# An antibody Fv against an Acidobacteriota ASCH domain-containing protein

Target sequence: MSTLPFDLFWAWLRQHPNCVQRVGTPKGALYDDDDLHWHLGEDGPRMVVQLIRGKRVVGEVVVDPEEITYVESLGEEQEGEHLFEAIKETKSRRLAAYYFVVAHGMVDEEEPSPPHGAVH

Starting Fv: VH: QVQLVQSGAEVKKPGASVKVSCRASGYTFTDYGISWVRQAPGQGLEWMGWIDPEDGDTDYSQKLQGRVTMTTDTSTNTVYMELRTLQSDDTAVYYCARSGFYYTSSSENFIMAVWGQGTTVTVSS VL: DVVMTQSPLSLPVTLGQPASISCRSSQSILKNLAWGSLNWFQQGPGQSPRRLIYKISNRDSGVPDRFSGSGSGTDFTLKISRVEAEDVGVYYCMQSVQMPLTFGGGTKVEIK

Predicted structure:
């Protein structure tokens, strides 16, 4: 299946921050650029994605794992860019709370093993 | 069939407020968000904001923040858009359209597939 | 904000001939994002907009197959293979990847 648990996706992503190209929500997105780098941090129960220029945080997405039921891989967008969506699924609605565009770089060596137990 | 039916035309003076309604039918009202889009005479389309009728969550364009309020009435399946402190450049046709970023069903592509008929608001002294 | 730029602004066409409308975005548009990506609308005189194309290339139900959408990244195209009289109107592209939802400036198609 093309789904995986968020905690596995997040752990993999933290080991490969240079692969992150975009992190977004319906309200906006953080875009990579040559003079920027990514920090994926944890502050207690809170998870954050920060875009940093030098020593300054210039953008931040706070990721609430309680708003995520699973991650879905939506495949390659263009030129080795992979789209992942963090989905909140309830009985009545499926919502993409966050999305991640990840460079394939070392995709075959960097992808986490998908767990069994996809919500379907 | 899915329909969005809007309230009738309004003529207002500068400084007044207008409240336009959008009544939904043919689907479960709380399953989809509603956007409002306006079009000044001879101009293009401008997104004004969005409301989720499930919980009343809203997001407004930065240009209109502070002057616009969107609300719902789930007992009548109606969304309201109120624009305050009207100016002459608020003269436009106002549309509601079913859509939002909360729905991710791959079998239903619904972003602005259904539009209301439009409501003309004229702001003149 | 994602800025959408359409060209041409006015497109006079001869009946039965093809027409092509360009749309360019200031940020790369995601193809597979579940809630939407790049959409095309048609608006006849005095009418509400009508969606023609969603997710770059998918025609809505009831849209004639003479309409086709294509493109990727930041460059997108709507084509009409053989223009008919009923195709007169203004065409808009729209990105739905993020708020604010933003439209191109429009392309007026008219019969010459």
């Amino acid at each position: 299946m093309s789904t995986l648990p968020f905690d596995l996706f997040w752990a993999w992503l933290r080991q490969h921050p240079n692969c992150v190209q975009r992190v977004g929500t319906p309200k906006g997105a953080l875009y990579d650029d040559d003079d920027l780098h990514w920090h994926l941090g944890e502050d207690g129960p809170r998870m954050v994605v920060q875009l940093i220029r030098g020593k300054r945080v210039v953008g931040e997405v706070v990721v609430d794992p309680e708003e995520i039921t699973y991650v879905e891989s939506l495949g390659e967008e263009q030129e080795g860019e992979h789209l992942f969506e963090a989905i909140k699924e309830t009985k009545s609605r499926r919502l993409a709370a966050y999305y991640f565009v990840v460079a394939h770089g070392m995709v075959d060596e960097e992808e986490p093993s998908p767990p069994h137990g996809a919500v379907h | 069939q899915v329909q969005l039916v809007q309230s009738g035309a309004e003529v207002k003076k500068p400084g007044a407020s207008v409240k336009v309604s959008c009544r939904a039918s043919g689907y479960t009202f709380t399953d989809y968000g509603i956007s409002w889009v306006r079009q000044a005479p001879g101009q293009g389309l401008e997104w004004m904001g969005w409301i989720d009728p499930e919980d009343g969550d809203t997001d407004y364009s930065q240009k209109l923040q502070g002057r616009v309020t969107m609300t719902t009435d789930t007992s009548t399946n109606t969304v309201y858009m109120e624009l305050r402190t009207l100016q002459s450049d608020d003269t436009a046709v106002y549309y509601c359209a079913r859509s939002g970023f909360y729905y991710t069903s791959s079998s239903e592509n619904f972003i602005m597939a259904v539009w209301g008929q439009g409501t003309t608001v004229t702001v003149s002294s | 904000d994602v800025v959408m730029t359409q060209s041409p602004l006015s497109l006079p066409v001869t009946l039965g001939q093809p027409a092509s409308i360009s749309c360019r975005s200031s940020q790369s548009i995601l193809k597979n994002l579940a809630w939407g990506s790049l959409n095309w609308f048609q608006q006849g005189p005095g009418q509400s907009p009508r969606r023609l194309i969603y997710k770059i290339s998918n025609r809505d139900s009831g849209v004639p197959d003479r309409f086709s959408g294509s493109g990727s990244g930041t460059d997108f195209t709507l084509k009409i293979s053989r223009v008919e009289a009923e195709d007169v109107g203004v065409y808009y592209c729209m990105q739905s990847v993020q708020m604010p939802l933003t439209f191109g400036g429009g392309t007026k198609v008219e019969i010459k």

Numbering is sequential along each chain. H: and L: mark the antibody's heavy and light chains, and residues without a prefix belong to the target. All structures and effects here are model predictions, untested by experiment.

## The site

The site was mostly strand, edged by loops. CDR-L1 set L:Leu30 against Arg22, Glu77, Tyr99 and Val101, with L:Leu33 on Leu83, Glu85 and Tyr99. CDR-L3 ran along the Pro26–Lys27 turn toward Tyr31. The heavy chain reached Pro26, Arg93 and Leu95.

## CDR-L1 and the Pro26 turn

The first variant was L:S28Y + L:I29V + L:L30N, and its predicted affinity fell below the starting design's. L:Asn30 hydrogen-bonded to Tyr99 but gave up the leucine's packing on Arg22, Glu77 and Val101. L:Tyr28 traded a backbone hydrogen bond with Arg22 for contact with Tyr31, and L:Val29 made no steady contact. A small polar side chain may have covered the patch beneath L:Leu30 poorly.

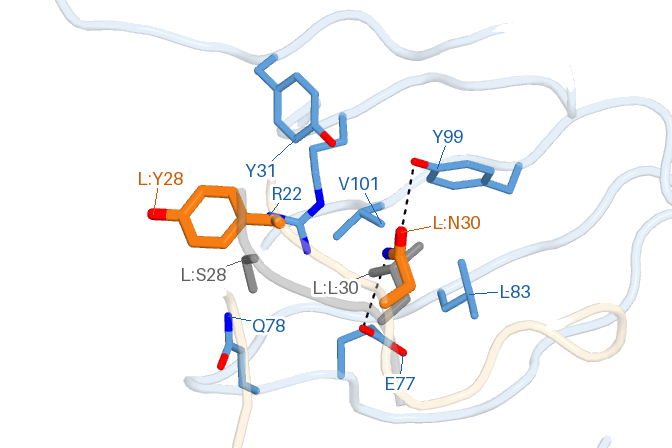
L:L30N and L:S28Y near Arg22, Tyr31, Glu77 and Tyr99, with old side chains gray, new ones orange and target residues blue. The close-ups each come from a single predicted structure, whose polar contacts are dashed; the text counts only contacts that most of the models share.

Per the model, H:F101P + H:N109R + L:V97Q probably boosted affinity. H:Pro101 kept the phenylalanine's contact with Pro26 and added Leu95, and its ring may have stiffened CDR-H3. L:Gln97 hydrogen-bonded to Tyr31, replacing a bond from L:Gln98, while H:Arg109 had no steady partner. L:Gln27 gained a hydrogen bond to Tyr31, and L:Ser28 gained bonds to Arg22 and Tyr31. All three changes were carried forward as the current lead.

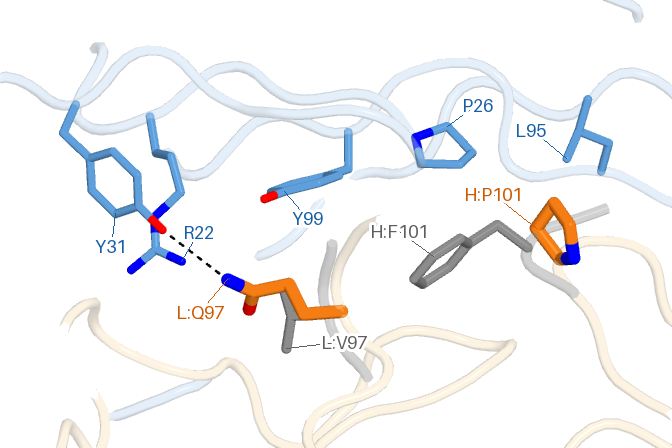
H:F101P and L:V97Q with Pro26, Tyr31 and Leu95.

With H:Y103T + H:I111G + L:M99L, modelled binding appeared enhanced. H:Thr103 only grazed Ser92, losing the tyrosine's packing on Arg94 and Leu95, but H:Tyr102 took over its main-chain hydrogen bond with Arg94. L:Leu99 kept the main-chain bond to Pro26 and added packing there, as did H:Phe110. H:Gly111 made no steady contact, and the L:Gln97 bond to Tyr31 disappeared. Smaller side chains perhaps let CDR-H3 settle differently. This variant became the current lead.

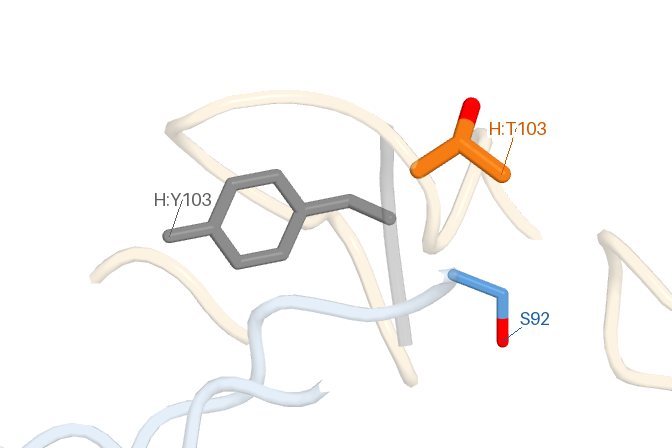
H:Y103T beside Ser92, with the old binder laid onto the new pose.

## The Arg22–Tyr99 patch and the Arg93 strand

The affinity of H:Y102L + L:L30K + L:Q98D was estimated to be far lower than the current lead's. H:Leu102 preserved the tyrosine's contacts, and L:Asp98 exchanged packing on Lys27 and Gly28 for a hydrogen bond to Tyr31. L:Lys30 formed a salt bridge with Glu81 but left Tyr99 and put positive charge beside Arg22, which plausibly outweighed the new bridge.

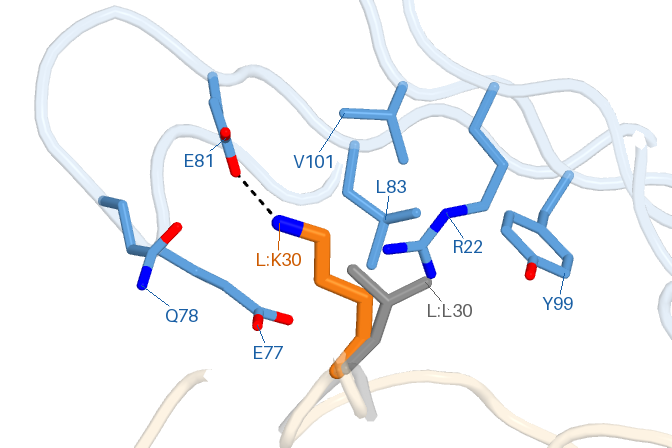
L:L30K among Arg22, Glu77, Glu81 and Tyr99.

Carrying H:Y102Q + H:T103R + L:L30F, the binder was predicted to underperform the current lead by a wide margin. H:Gln102 lost the main-chain bond to Arg94 and most packing on Arg93 and Leu95, while H:Arg103 merely brushed that stretch. L:Phe30 picked up Leu83 but lost Tyr99, and L:Ser28 shed hydrogen bonds. The ring may have fitted poorly despite being nonpolar, although both chains lost contacts.

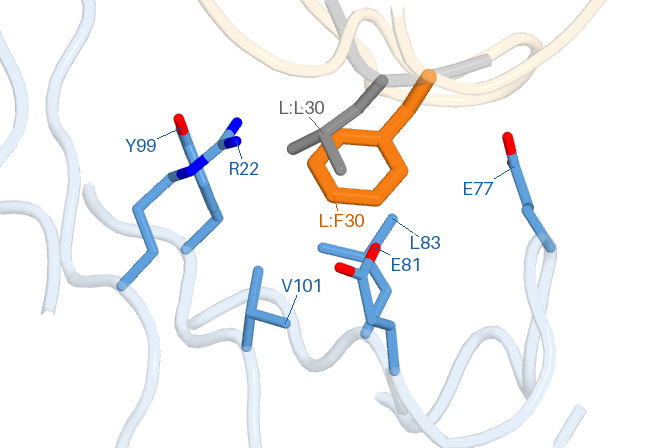
L:L30F among Arg22, Leu83, Tyr99 and Val101.

H:D59P + H:S105E + L:L99F left the binder on par with the current lead in computed binding. H:Pro59 gave up a salt bridge with Lys27, suggesting that this bridge was dispensable, and H:Glu105 stayed at the margin near Arg94. L:Phe99 reproduced both of the leucine's contacts with Pro26.

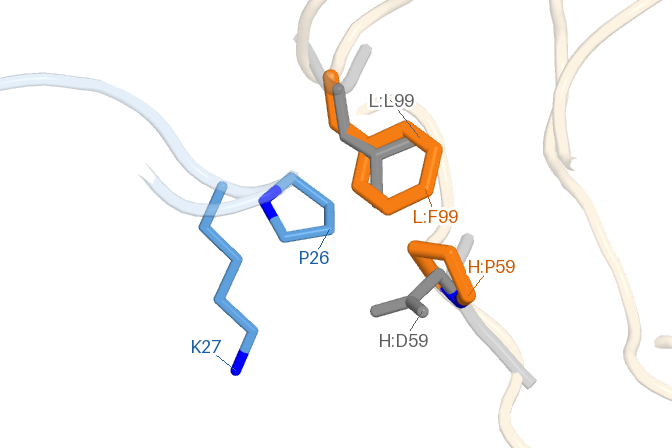
L:L99F and H:D59P at Pro26 and Lys27.

Next came H:T104Q + L:Q27V + L:L30K, for which predicted affinity was greatly lowered. L:Lys30 again reached Glu81 while losing packing on Arg22 and Tyr99. L:Val27 still lay against Tyr31 but had no polar group to replace the glutamine's hydrogen bond, and H:Gln104 remained peripheral. A second large drop with lysine suggested that Glu81 was a poor substitute for the leucine's partners.

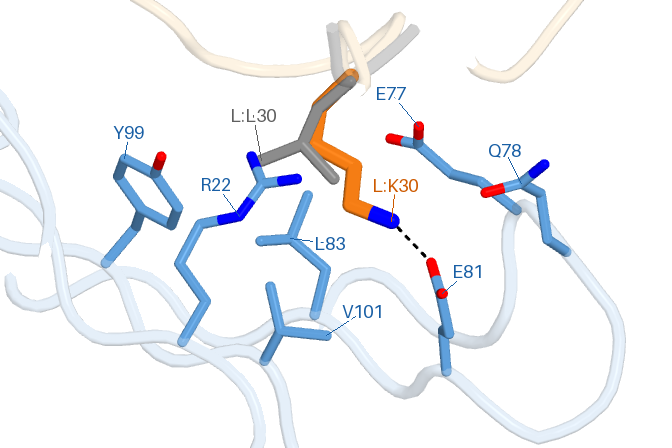
L:L30K with Arg22, Glu81, Tyr99 and Val101.

According to the model, H:E54Q + H:F110A + L:L30I probably lowered affinity sharply. H:Gln54 reduced a salt bridge with Arg93 to a hydrogen bond, and H:Ala110 no longer covered Pro26. L:Ile30 exchanged Val101 for Leu83, and the H:Tyr102 bond to Arg94 was lost. Isoleucine's earlier branch point may have mattered, but so may the missing aromatic ring.

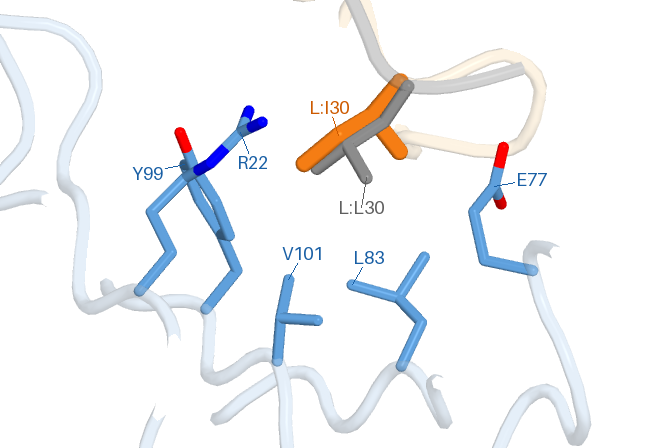
L:L30I among Arg22, Leu83, Tyr99 and Val101.

## The edges at Glu77, Pro26 and Arg93

In the presence of H:T103N + L:S28Y + L:N32D, predicted binding appeared diminished. L:Asp32 kept its backbone bond to Glu77 but replaced the asparagine's side-chain bond and packing with a likely repulsion between acids. L:Tyr28 bonded to Gln78 and Glu81 instead of Arg22 and Tyr31, and L:Leu30 came off Arg22. H:Asn103 made only glancing contacts.

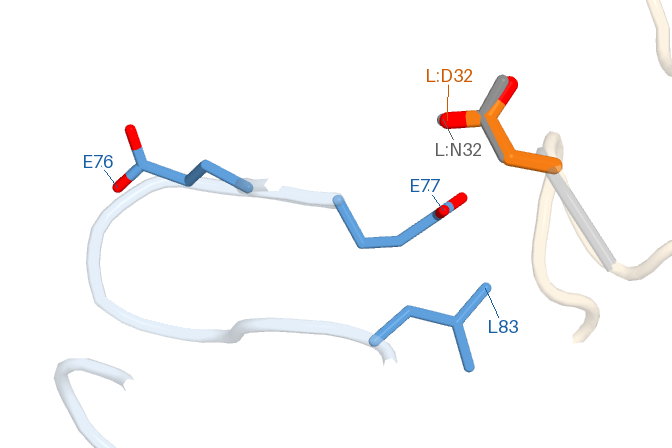
L:N32D near Glu76, Glu77 and Leu83.

The estimated affinity of H:E54D + H:S105P + L:L99P was lower than the current lead's. H:Asp54 retained the Arg93 salt bridge, and H:Pro105 gained packing on Arg94. L:Pro99 still touched Pro26 but lost the main-chain hydrogen bond, as expected of a residue without a backbone NH. That loss, with weaker bonding from L:Gln27 and L:Ser28, could account for the decline.

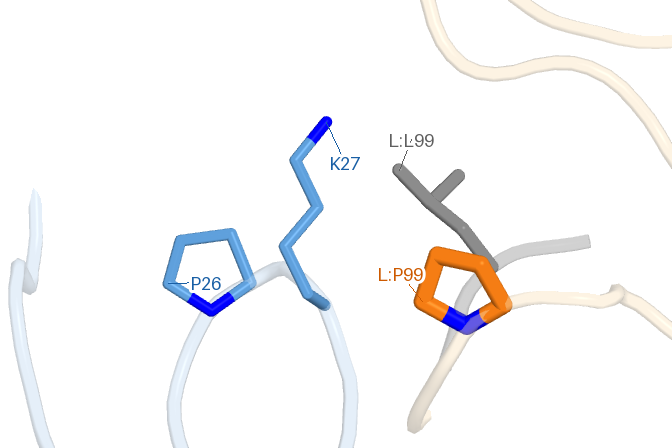
L:L99P beside Pro26 and Lys27.

A binder carrying H:E54K + H:Y102N + L:L99F roughly matched the current lead in predicted binding. H:Lys54 turned a salt bridge into a like-charge contact with Arg93, but it bonded to the Ser92 backbone, and H:Asp55 stepped in to pair with Arg93. H:Asn102 lost Leu95 yet kept the main-chain bond to Arg94, and L:Phe99 again held Pro26. This edge seemed able to rearrange at little net cost.

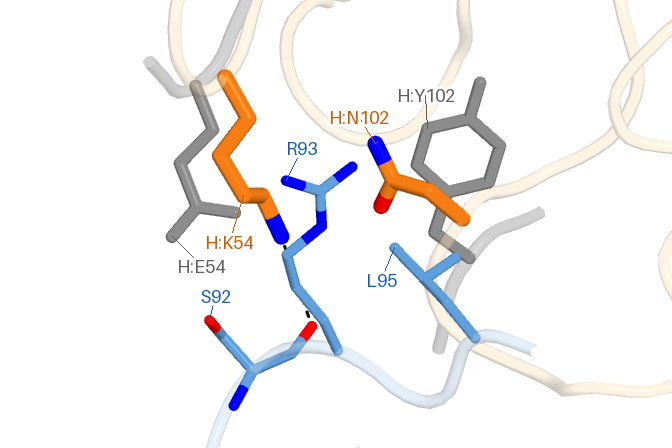
H:Y102N and H:E54K with Ser92, Arg93 and Leu95.

## CDR-L1 across Arg22, Glu85 and Tyr99

In terms of modelled binding, L:L30V + L:K31N + L:Q98W made the binder far inferior to the current lead. No reliable pose emerged, so new contacts could not explain the result. Previously, L:Leu30 had covered its patch, L:Lys31 had bonded to Glu77 through its backbone, and L:Gln98 had rested on Lys27 and Gly28. Valine may have been too short, or tryptophan too bulky.

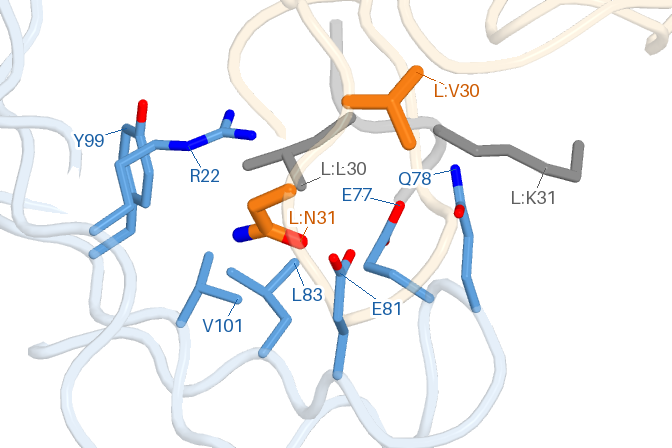
L:L30V and L:K31N near Arg22, Glu77 and Tyr99, with the variant laid onto the earlier design's pose.

The following variant, H:D52W + L:Q27I + L:L30R, had much lower predicted affinity than the current lead. L:Arg30 behaved like lysine, pairing with Glu81, leaving Tyr99 and placing like charge near Arg22. L:Ile27 largely lost hold of Tyr31. H:Trp52 replaced a salt bridge to Arg93 with packing, although H:Asp55 supplied another bridge, making the light-chain losses the likelier cause.

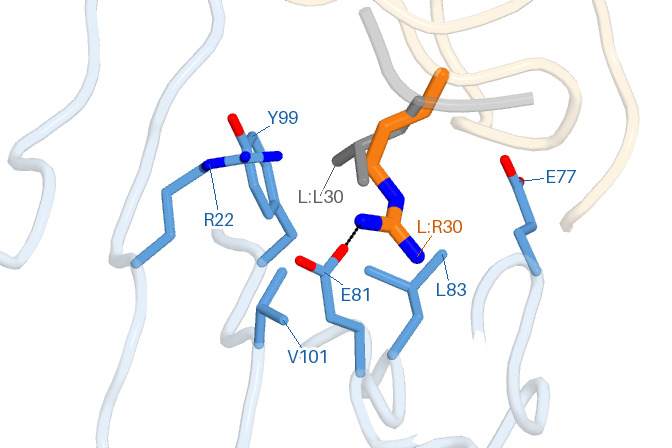
L:L30R among Arg22, Glu77, Glu81 and Tyr99.

Per the model, L:L30V + L:L33R + L:L99E probably cut affinity severely. L:Val30 touched only Glu77 and Leu83, falling short of Arg22, Tyr99 and Val101. L:Arg33 stayed on Tyr99 but lost packing on Glu85 without forming a salt bridge to it. L:Glu99 kept the Pro26 contacts and added Lys27, so the thinner CDR-L1 packing seemed the better explanation.

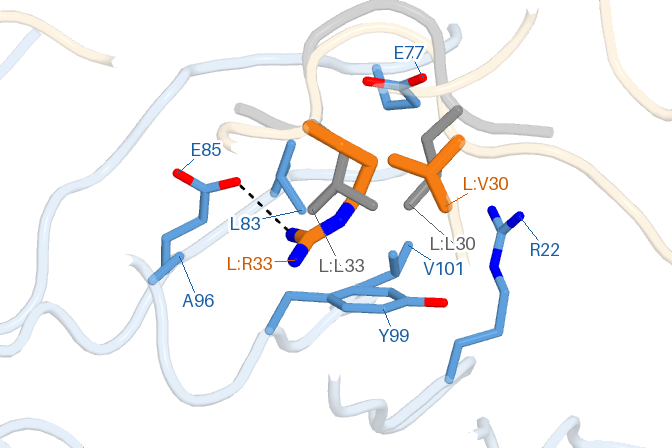
L:L30V and L:L33R with Arg22, Leu83, Glu85 and Tyr99.

With H:S105K + H:R109Y + L:L33F, computed binding appeared weaker than the current lead's. H:Lys105 gained a salt bridge with Glu72 but sat close to the positive Arg94. H:Tyr109 packed on Leu95 and Ala96 and bonded to the target's backbone, while L:Phe33 added Leu83 to the leucine's partners. These gains did not explain the result, though L:Ser28 and L:Asn32 each lost a hydrogen bond.

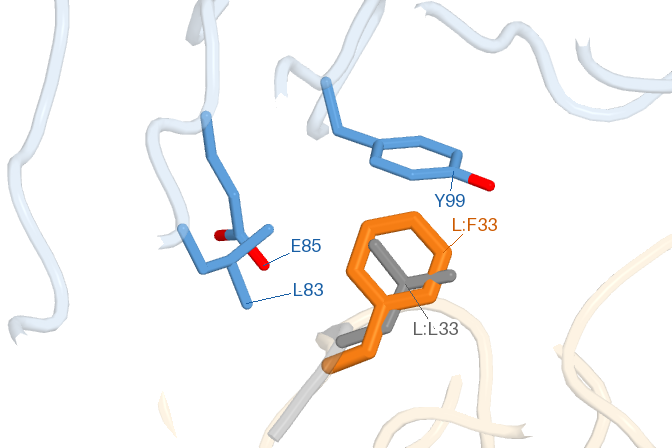
L:L33F against Leu83, Glu85 and Tyr99.

For H:E54V + L:S28D + L:L33V, estimated affinity was far below the current lead's. Neither L:Asp28 nor L:Val33 kept a steady contact, and L:Gln27 let go of Tyr31. Aspartate did not pair with Arg22, and valine was probably too short to reach Glu85 and Tyr99. H:Val54 retained packing on Arg93 without the salt bridge.

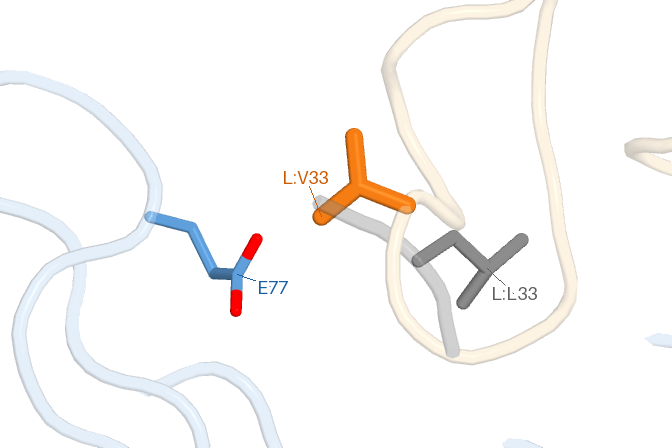
L:L33V near Glu77, with the old binder laid onto the new pose.

## The Arg93 edge and the periphery

Carrying H:E54Y + H:E108D + L:D60A, the binder was predicted to perform about as well as the current lead. H:Tyr54 packed on Arg93 but lost the salt bridge, again suggesting that this position did not need an acid. Neither of the other positions contacted the target steadily, before or after.

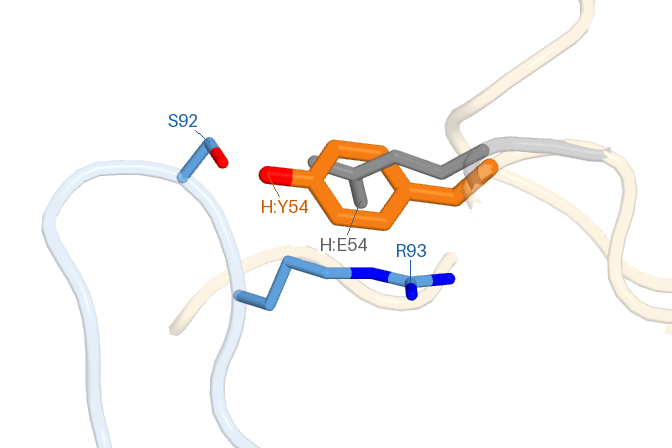
H:E54Y beside Ser92 and Arg93.

## The final interface

The best design combined H:F101P + H:N109R + L:V97Q with H:Y103T + H:I111G + L:M99L. Its predicted binding was far better than the starting design's, and its modelled interface was confident. No variant isolated any of these changes, so the credit belongs to the two sets.

Final Fv: VH: QVQLVQSGAEVKKPGASVKVSCRASGYTFTDYGISWVRQAPGQGLEWMGWIDPEDGDTDYSQKLQGRVTMTTDTSTNTVYMELRTLQSDDTAVYYCARSGPYTTSSSERFGMAVWGQGTTVTVSS VL: DVVMTQSPLSLPVTLGQPASISCRSSQSILKNLAWGSLNWFQQGPGQSPRRLIYKISNRDSGVPDRFSGSGSGTDFTLKISRVEAEDVGVYYCMQSQQLPLTFGGGTKVEIK

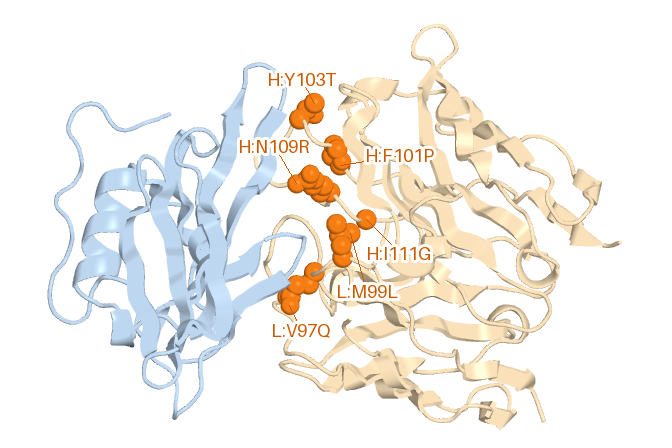
The final complex, with the target pale blue, the binder pale orange and side chains that differ from the start as orange spheres.

## What the predictions favor

The predictions favored an interface anchored by CDR-L1, above all by L:Leu30 spanning Arg22, Glu77, Tyr99 and Val101. Every variant that replaced it, whether with a polar, positive, aromatic or β-branched residue, fared worse, though always alongside other changes. They also favored leucine at L:33 on Glu85 and Tyr99, a small serine at L:28 bonding to Arg22 and Tyr31, and neutral amides at L:27 and L:32 for Tyr31 and Glu77. L:Trp35 lay on Pro26, Ala96 and Tyr99 but was never varied.

At Pro26, the models favored nonpolar cover from H:Phe110 and from leucine or phenylalanine at L:99, with that residue's backbone NH available. On the heavy chain, the main-chain bond from H:102 to Arg94 seemed more important than the tyrosine ring. The H:Glu54 and H:Asp59 salt bridges looked optional, while the H:Asp52 bridge to Arg93 was never tested apart from an L:Leu30 change.

The changes to avoid, on these predictions, were positive charge at L:30 beside Arg22, an acid at L:32 beside Glu77, proline at L:99, and shorter side chains in place of either interface leucine of CDR-L1.